Q: The target is the CBS domain-containing protein MJ0729 from Methanococcales: MMIMKVKEVMNKDFIKISPNDIGGEVVQTLYKEKKNYAPVIEDGKLVGWITALDLLIGCKHSKIEDLMLLIDEIKILKENDEVTDELIDEIIKNEDIAYPVINDRDEVVGTLSVFDLLKYYKNR

The starting nanobody is: QLQLVESGGGLVQAGGSLRLSCTASGSVIQMGWFRQGPGKEREFVAYISIKRGKIFYADSVKGRFTISRDNAKNTLYLQMNSLKSEDTAVYYCAATAEYNPGLMVWGKGTRVTVSS

Where do they meet?

A: Every structure and every shift in binding described here is a computer prediction, with no measurement behind it. Numbering runs sequentially along each chain, without an antibody scheme.

The site is largely helix and loop, mixing the target's hydrophobic Leu55, Leu69, Leu70 and Ile74 with its acidic Asp54, Asp66, Asp72 and Glu73. The binder's framework aromatics Phe34, Phe44 and Tyr47 cover the stretch from target Asp54 to Cys59. Binder Lys51 and Lys54 form salt bridges with target Asp72 and Asp66, while binder Gln30 and Arg52 hydrogen bond to the target's backbone.

Q: What happens with G102D, in the binder's CDR3?

A: It ranks far lower than the start, which remains the working design. Gly102 grazes target Thr51, and with aspartate there the complex cannot be modelled reliably. A charged side chain may fit poorly, or the loop may need glycine's flexibility.

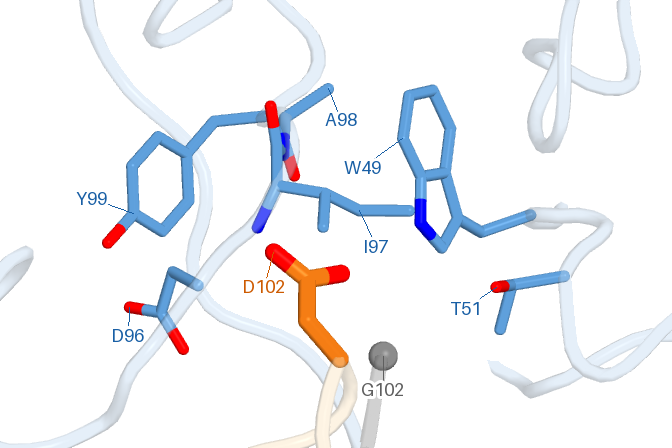
G102D overlaid on the earlier pose near target Trp49, Thr51 and Asp96, with the old residue gray, the new one orange and the target's residues blue. Throughout, dashed lines are the polar contacts of just the one model drawn; the description keeps to bonds found in a majority of the models.

Q: And E98L+M104L, in the same loop?

A: The pair ranks lower and is dropped. Glu98 lightly touches target Glu73, and Met104 brushes target Ala52, Asp54 and Leu55. The variant has no dependable pose, so the contacts cannot explain the loss or assign it to either change.

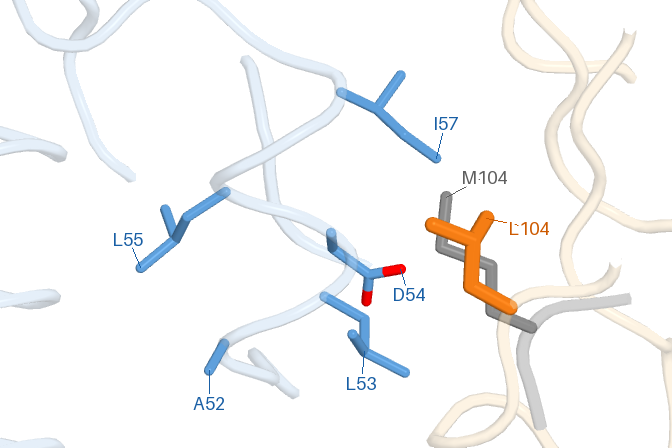
M104L beside target Ala52, Asp54 and Leu55.

Q: How does Y47T+L103Q do?

A: It also ranks lower than the start. Tyr47 rests against target Leu55, whereas Leu103 has no consistent partner, and the variant's placement is uncertain. Losing aromatic cover over a leucine is a plausible cost, but neither change is tested alone.

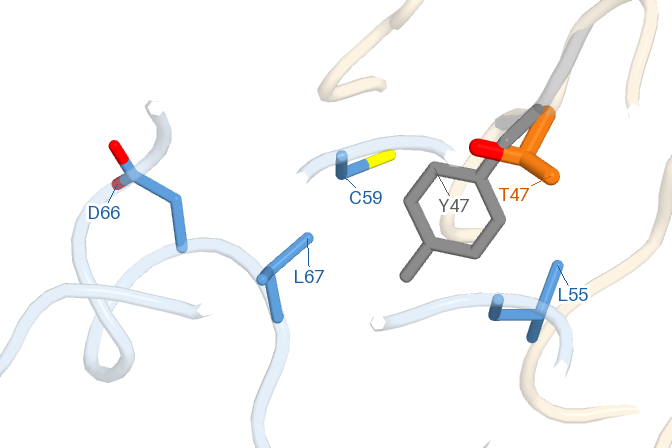
Y47T overlaid on the earlier pose, near target Leu55, Cys59, Asp66 and Leu67.

Q: What about R52I, in CDR2?

A: That variant ranks far lower. Arg52 hydrogen bonds to the backbone of target Glu65 and lies against target Leu70, and no convincing complex emerges with isoleucine. Its short, branched side chain offers neither that bond nor a positive charge, which probably matters on this acidic surface.

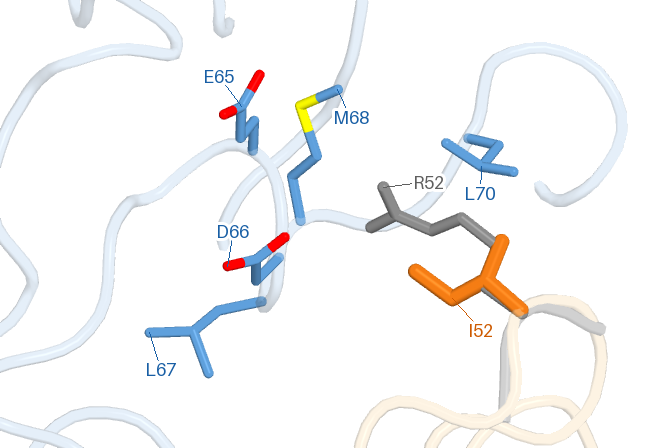
R52I overlaid on the earlier pose, near target Glu65, Asp66 and Leu70.

Q: Where does I29N, in CDR1, come out?

A: About level with the start, so Ile29 stays. Both side chains contact target Leu69 and Glu73, and asparagine adds a hydrogen bond to the latter's backbone. The bond may only repay the cost of taking a polar group out of water.

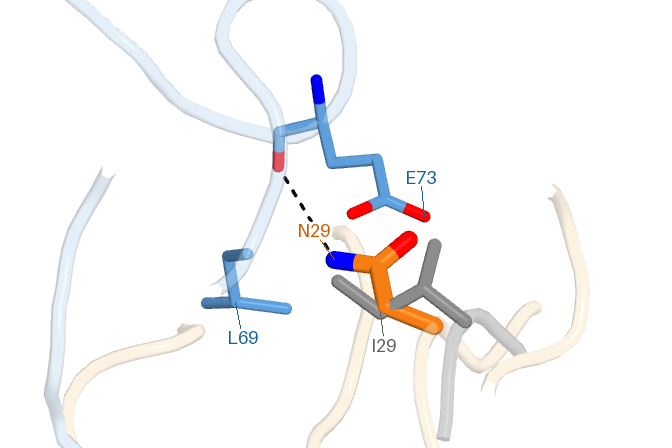
I29N beside target Leu69 and Glu73.

Q: What does L103R+M104L do?

A: It ranks higher and becomes the working design. Arg103 forms a salt bridge with target Glu95, where leucine has no steady contact. Leu104 settles against target Ala52, replacing methionine's glancing touches. Charge pairing and closer packing could both contribute, and their shares cannot be separated here.

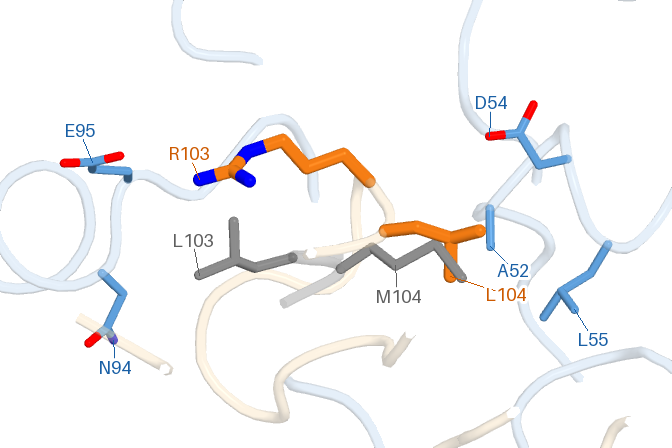
L103R+M104L with target Ala52, Asp54, Leu55 and Glu95.

Q: On that background, how does G102Y fare?

A: It ranks lower, and glycine stays. Gly102 only skims target Asn36, Thr51, Ala52 and Ile97. Tyrosine hydrogen bonds to target Trp49 and the backbone of target Ala98, and presses on target Thr51, Asp96 and Ile97. However, binder Phe34 loses contact with target Asp54, suggesting that the ring fits at the expense of packing elsewhere.

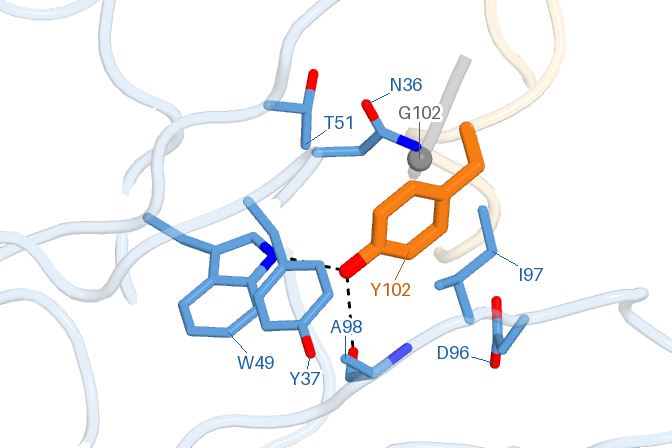
G102Y among target Trp49, Thr51, Asp96, Ile97 and Ala98.

Q: And I29A?

A: This one ranks far higher and is carried forward. Alanine keeps isoleucine's contact with target Glu73, and the gains appear in CDR3. Binder Thr96 meets target Leu69, binder Glu98 meets target Glu73, and binder Tyr99 forms a backbone-to-backbone hydrogen bond with that same glutamate. Binder Phe56 gives up contact with target Leu67. The smaller side chain probably lets CDR3 sit closer, which the larger asparagine may not allow.

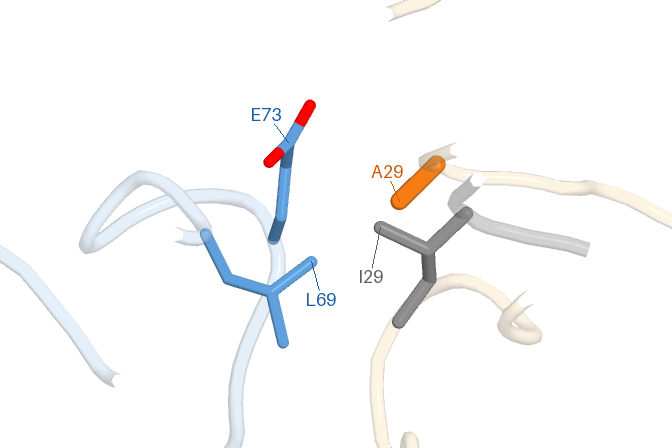
I29A beside target Leu69 and Glu73.

Q: What comes of T96F, near the base of CDR3?

A: It ranks lower than the working design. Threonine contacts target Leu69, and phenylalanine reaches target Thr51 and Ala52 as well. Other contacts appear too, including a hydrogen bond from binder Gln30 to the backbone of target Met68. These gains do not explain the result, though crowding by the ring is possible.

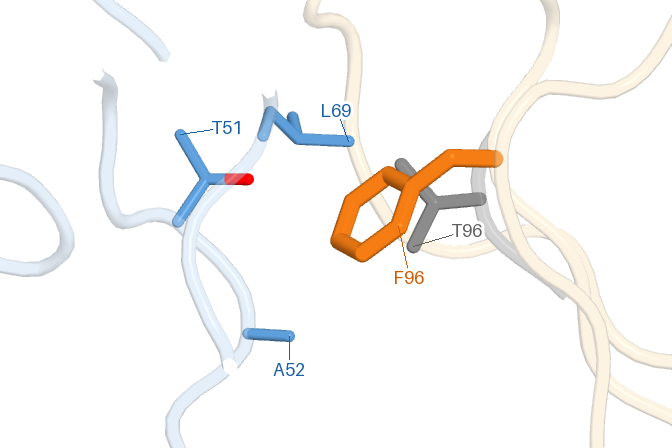
T96F near target Thr51, Ala52 and Leu69.

Q: What if R103L restores the starting leucine?

A: The ranking is essentially unchanged, and Arg103 stays. Arginine by now only brushes target Glu95 and Ile97, while leucine lies against target Asn36 and Ile97. Binder Gln1 also gains a hydrogen bond to the backbone of target Lys93, and binder Asn100 meets target Asn94. A positive charge at 103 seems dispensable in this background.

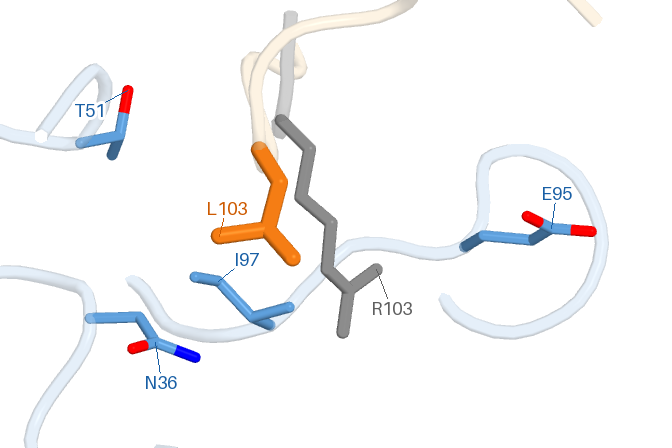
R103L near target Asn36, Glu95 and Ile97.

Q: How about F56V+P101L?

A: It ranks about the same and is not adopted. Just past CDR2, Phe56 covers target Cys59, Ser62 and Asp66, of which valine keeps only Cys59. Pro101 grazes target Thr51 and Ile74, whereas leucine contacts target Trp49, Ile74, Asp96 and Tyr99, and its backbone hydrogen bonds to that aspartate. Binder Tyr47 and Lys54 gain contacts too. Gains may offset losses, or both changes may be neutral.

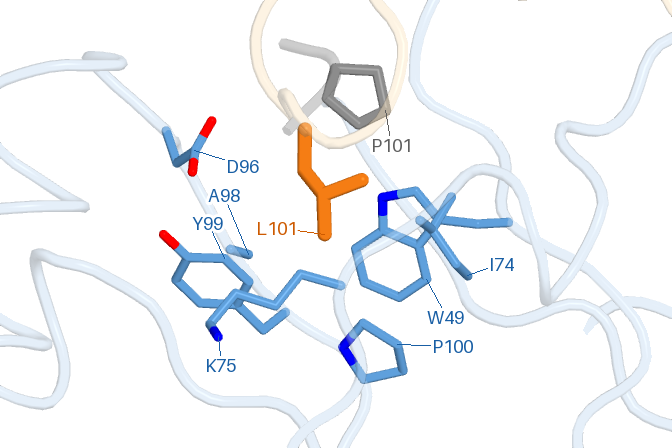
P101L among target Trp49, Ile74, Asp96 and Tyr99.

Q: And F56Y alone?

A: Another near tie, so Phe56 remains. Tyrosine keeps the contacts with target Cys59, Ser62 and Asp66 and adds a hydrogen bond to that aspartate, whose backbone also bonds to binder Tyr47. Competition from water may leave these bonds with little net value.

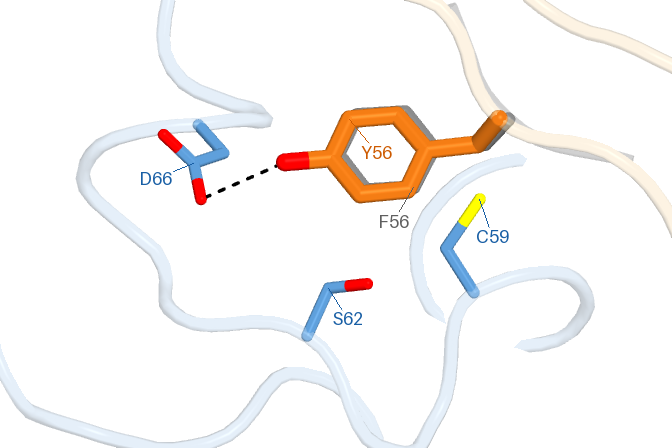
F56Y beside target Cys59, Ser62 and Asp66.

Q: What is the result of Q30R, in CDR1?

A: It ranks far lower. Gln30 sits against target Leu55 and Leu69 and hydrogen bonds to the backbone of target Leu67. With arginine, the binder has no trustworthy placement. A neutral amide seems suited to reaching backbone between leucines, where a longer, charged side chain would be hard to bury.

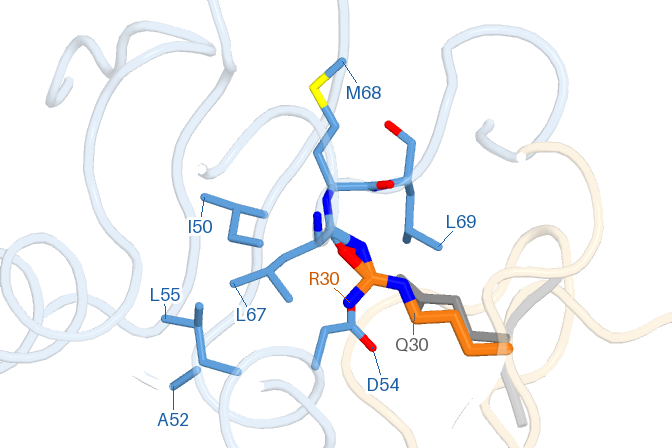
Q30R among target Leu55, Leu67 and Leu69.

Q: How does Y99F in the binder compare?

A: It ranks roughly level, and tyrosine is retained. Both residues make the backbone-to-backbone bond with target Glu73 and contact target Ile74, while other packing shifts from target Lys75 to Asp72 and Glu73. The hydroxyl appears to contribute little.

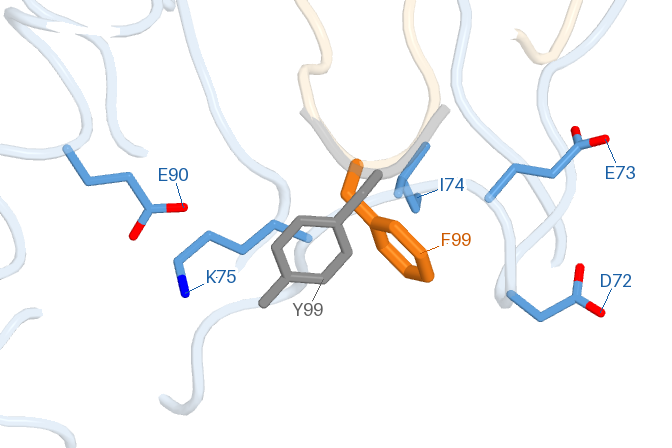
Y99F near target Asp72, Glu73, Ile74 and Lys75.

Q: What about E98L by itself?

A: It ranks higher and joins the working design. Either side chain lies against target Glu73, so leucine plausibly keeps the packing while removing repulsion between two acids. Binder Lys54 gains packing against target Asp66, and binder Lys51 loses it against target Glu73. Leu98 and Leu104 are now both present, although that pair ranks lower on the starting sequence, so their effect appears to depend on the residues at 29 or 103.

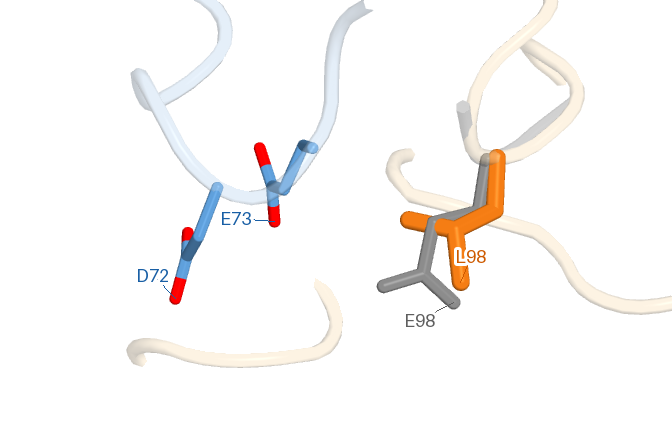
E98L beside target Asp72 and Glu73.

Q: Where does A97D+R103L land?

A: It ranks lower and is set aside. Neither alanine nor aspartate at 97 holds a target contact. Leu103 meets target Asn36 and Ile97, where arginine now has no steady partner. Binder Gln30 and Phe34 gain packing against target Leu55, and binder Lys54 loses its packing against target Asp66. Since R103L alone is neutral in an earlier background, suspicion falls on Asp97, perhaps through its charge or an effect on loop shape, but it is not isolated.

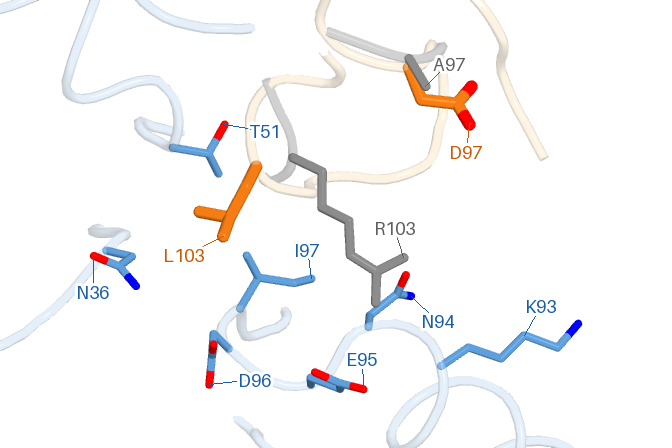
A97D+R103L with target Asn36, Glu95 and Ile97.

Q: And Q30W+R103F?

A: This pair ranks lower than the working design. Tryptophan contacts target Ala52 and Leu55, but lacks glutamine's bond to the backbone of target Leu67 and its contact with target Leu69. Phe103 reaches target Glu95, which arginine no longer holds, and binder Tyr47 and Asn100 gain contacts. The missing backbone bond is a likely cost, though either change could be responsible.

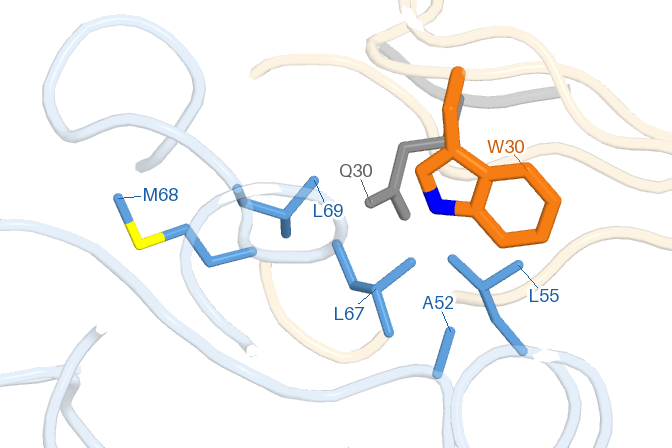
Q30W among target Ala52, Leu55, Leu67 and Leu69.

Q: How does G102Y do with Ala29 and Leu98 in place?

A: It ranks lower here too. The backbone of Gly102 now hydrogen bonds to target Thr51, and tyrosine trades that bond for packing against target Asp96 and Ile97. Together with the aspartate result, this suggests that the loop fits best with no side chain here.

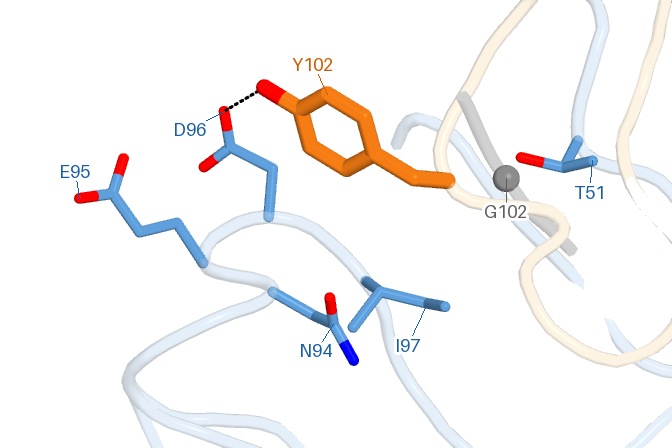
G102Y near target Thr51, Asp96 and Ile97.

Q: Which design is best overall?

A: The one carrying I29A+E98L+L103R+M104L, which ranks far higher than the start and has a confidently predicted interface: QLQLVESGGGLVQAGGSLRLSCTASGSVAQMGWFRQGPGKEREFVAYISIKRGKIFYADSVKGRFTISRDNAKNTLYLQMNSLKSEDTAVYYCAATALYNPGRLVWGKGTRVTVSS

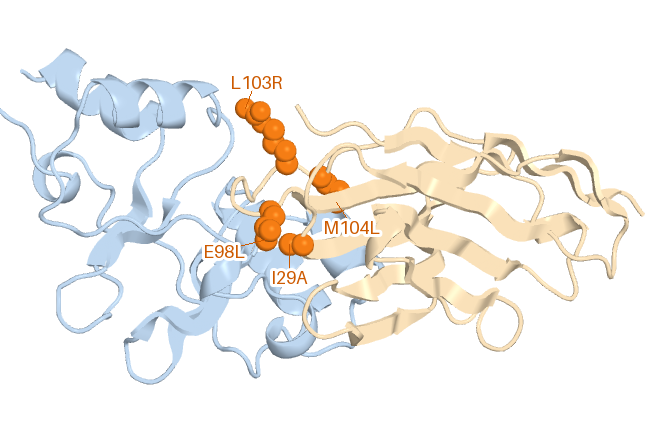
The final complex, with the target pale blue, the binder pale orange and the side chains changed by I29A+E98L+L103R+M104L as orange spheres.

Q: So what does this target want from a binder?

A: The predictions favor Gln30 and Arg52 as anchors to the backbone of target Leu67 and Glu65. Around them, the modelled interface pairs binder Lys51 and Lys54 with target Asp72 and Asp66, and lays aromatics at binder positions 34, 44, 47 and 56 across target Asp54, Leu55 and Cys59. The lysines, Phe34 and Phe44 are never varied, so their value is inferred from contacts alone.

They also favor a small residue at binder position 29, leucine over glutamate at 98 facing target Glu73, threonine over phenylalanine at 96, and glycine at 102. Leu104 fits against target Ala52 and Asp54, though its own contribution is unresolved. Binder positions 56 and 99 accept phenylalanine or tyrosine, and 103 accepts arginine or leucine.

The predictions argue against replacing the anchors, adding bulk at 96 or 102, and placing acidic side chains in CDR3 near this acidic surface. Extra contacts alone do not reliably raise predicted binding, and making room for a neighboring loop can do more.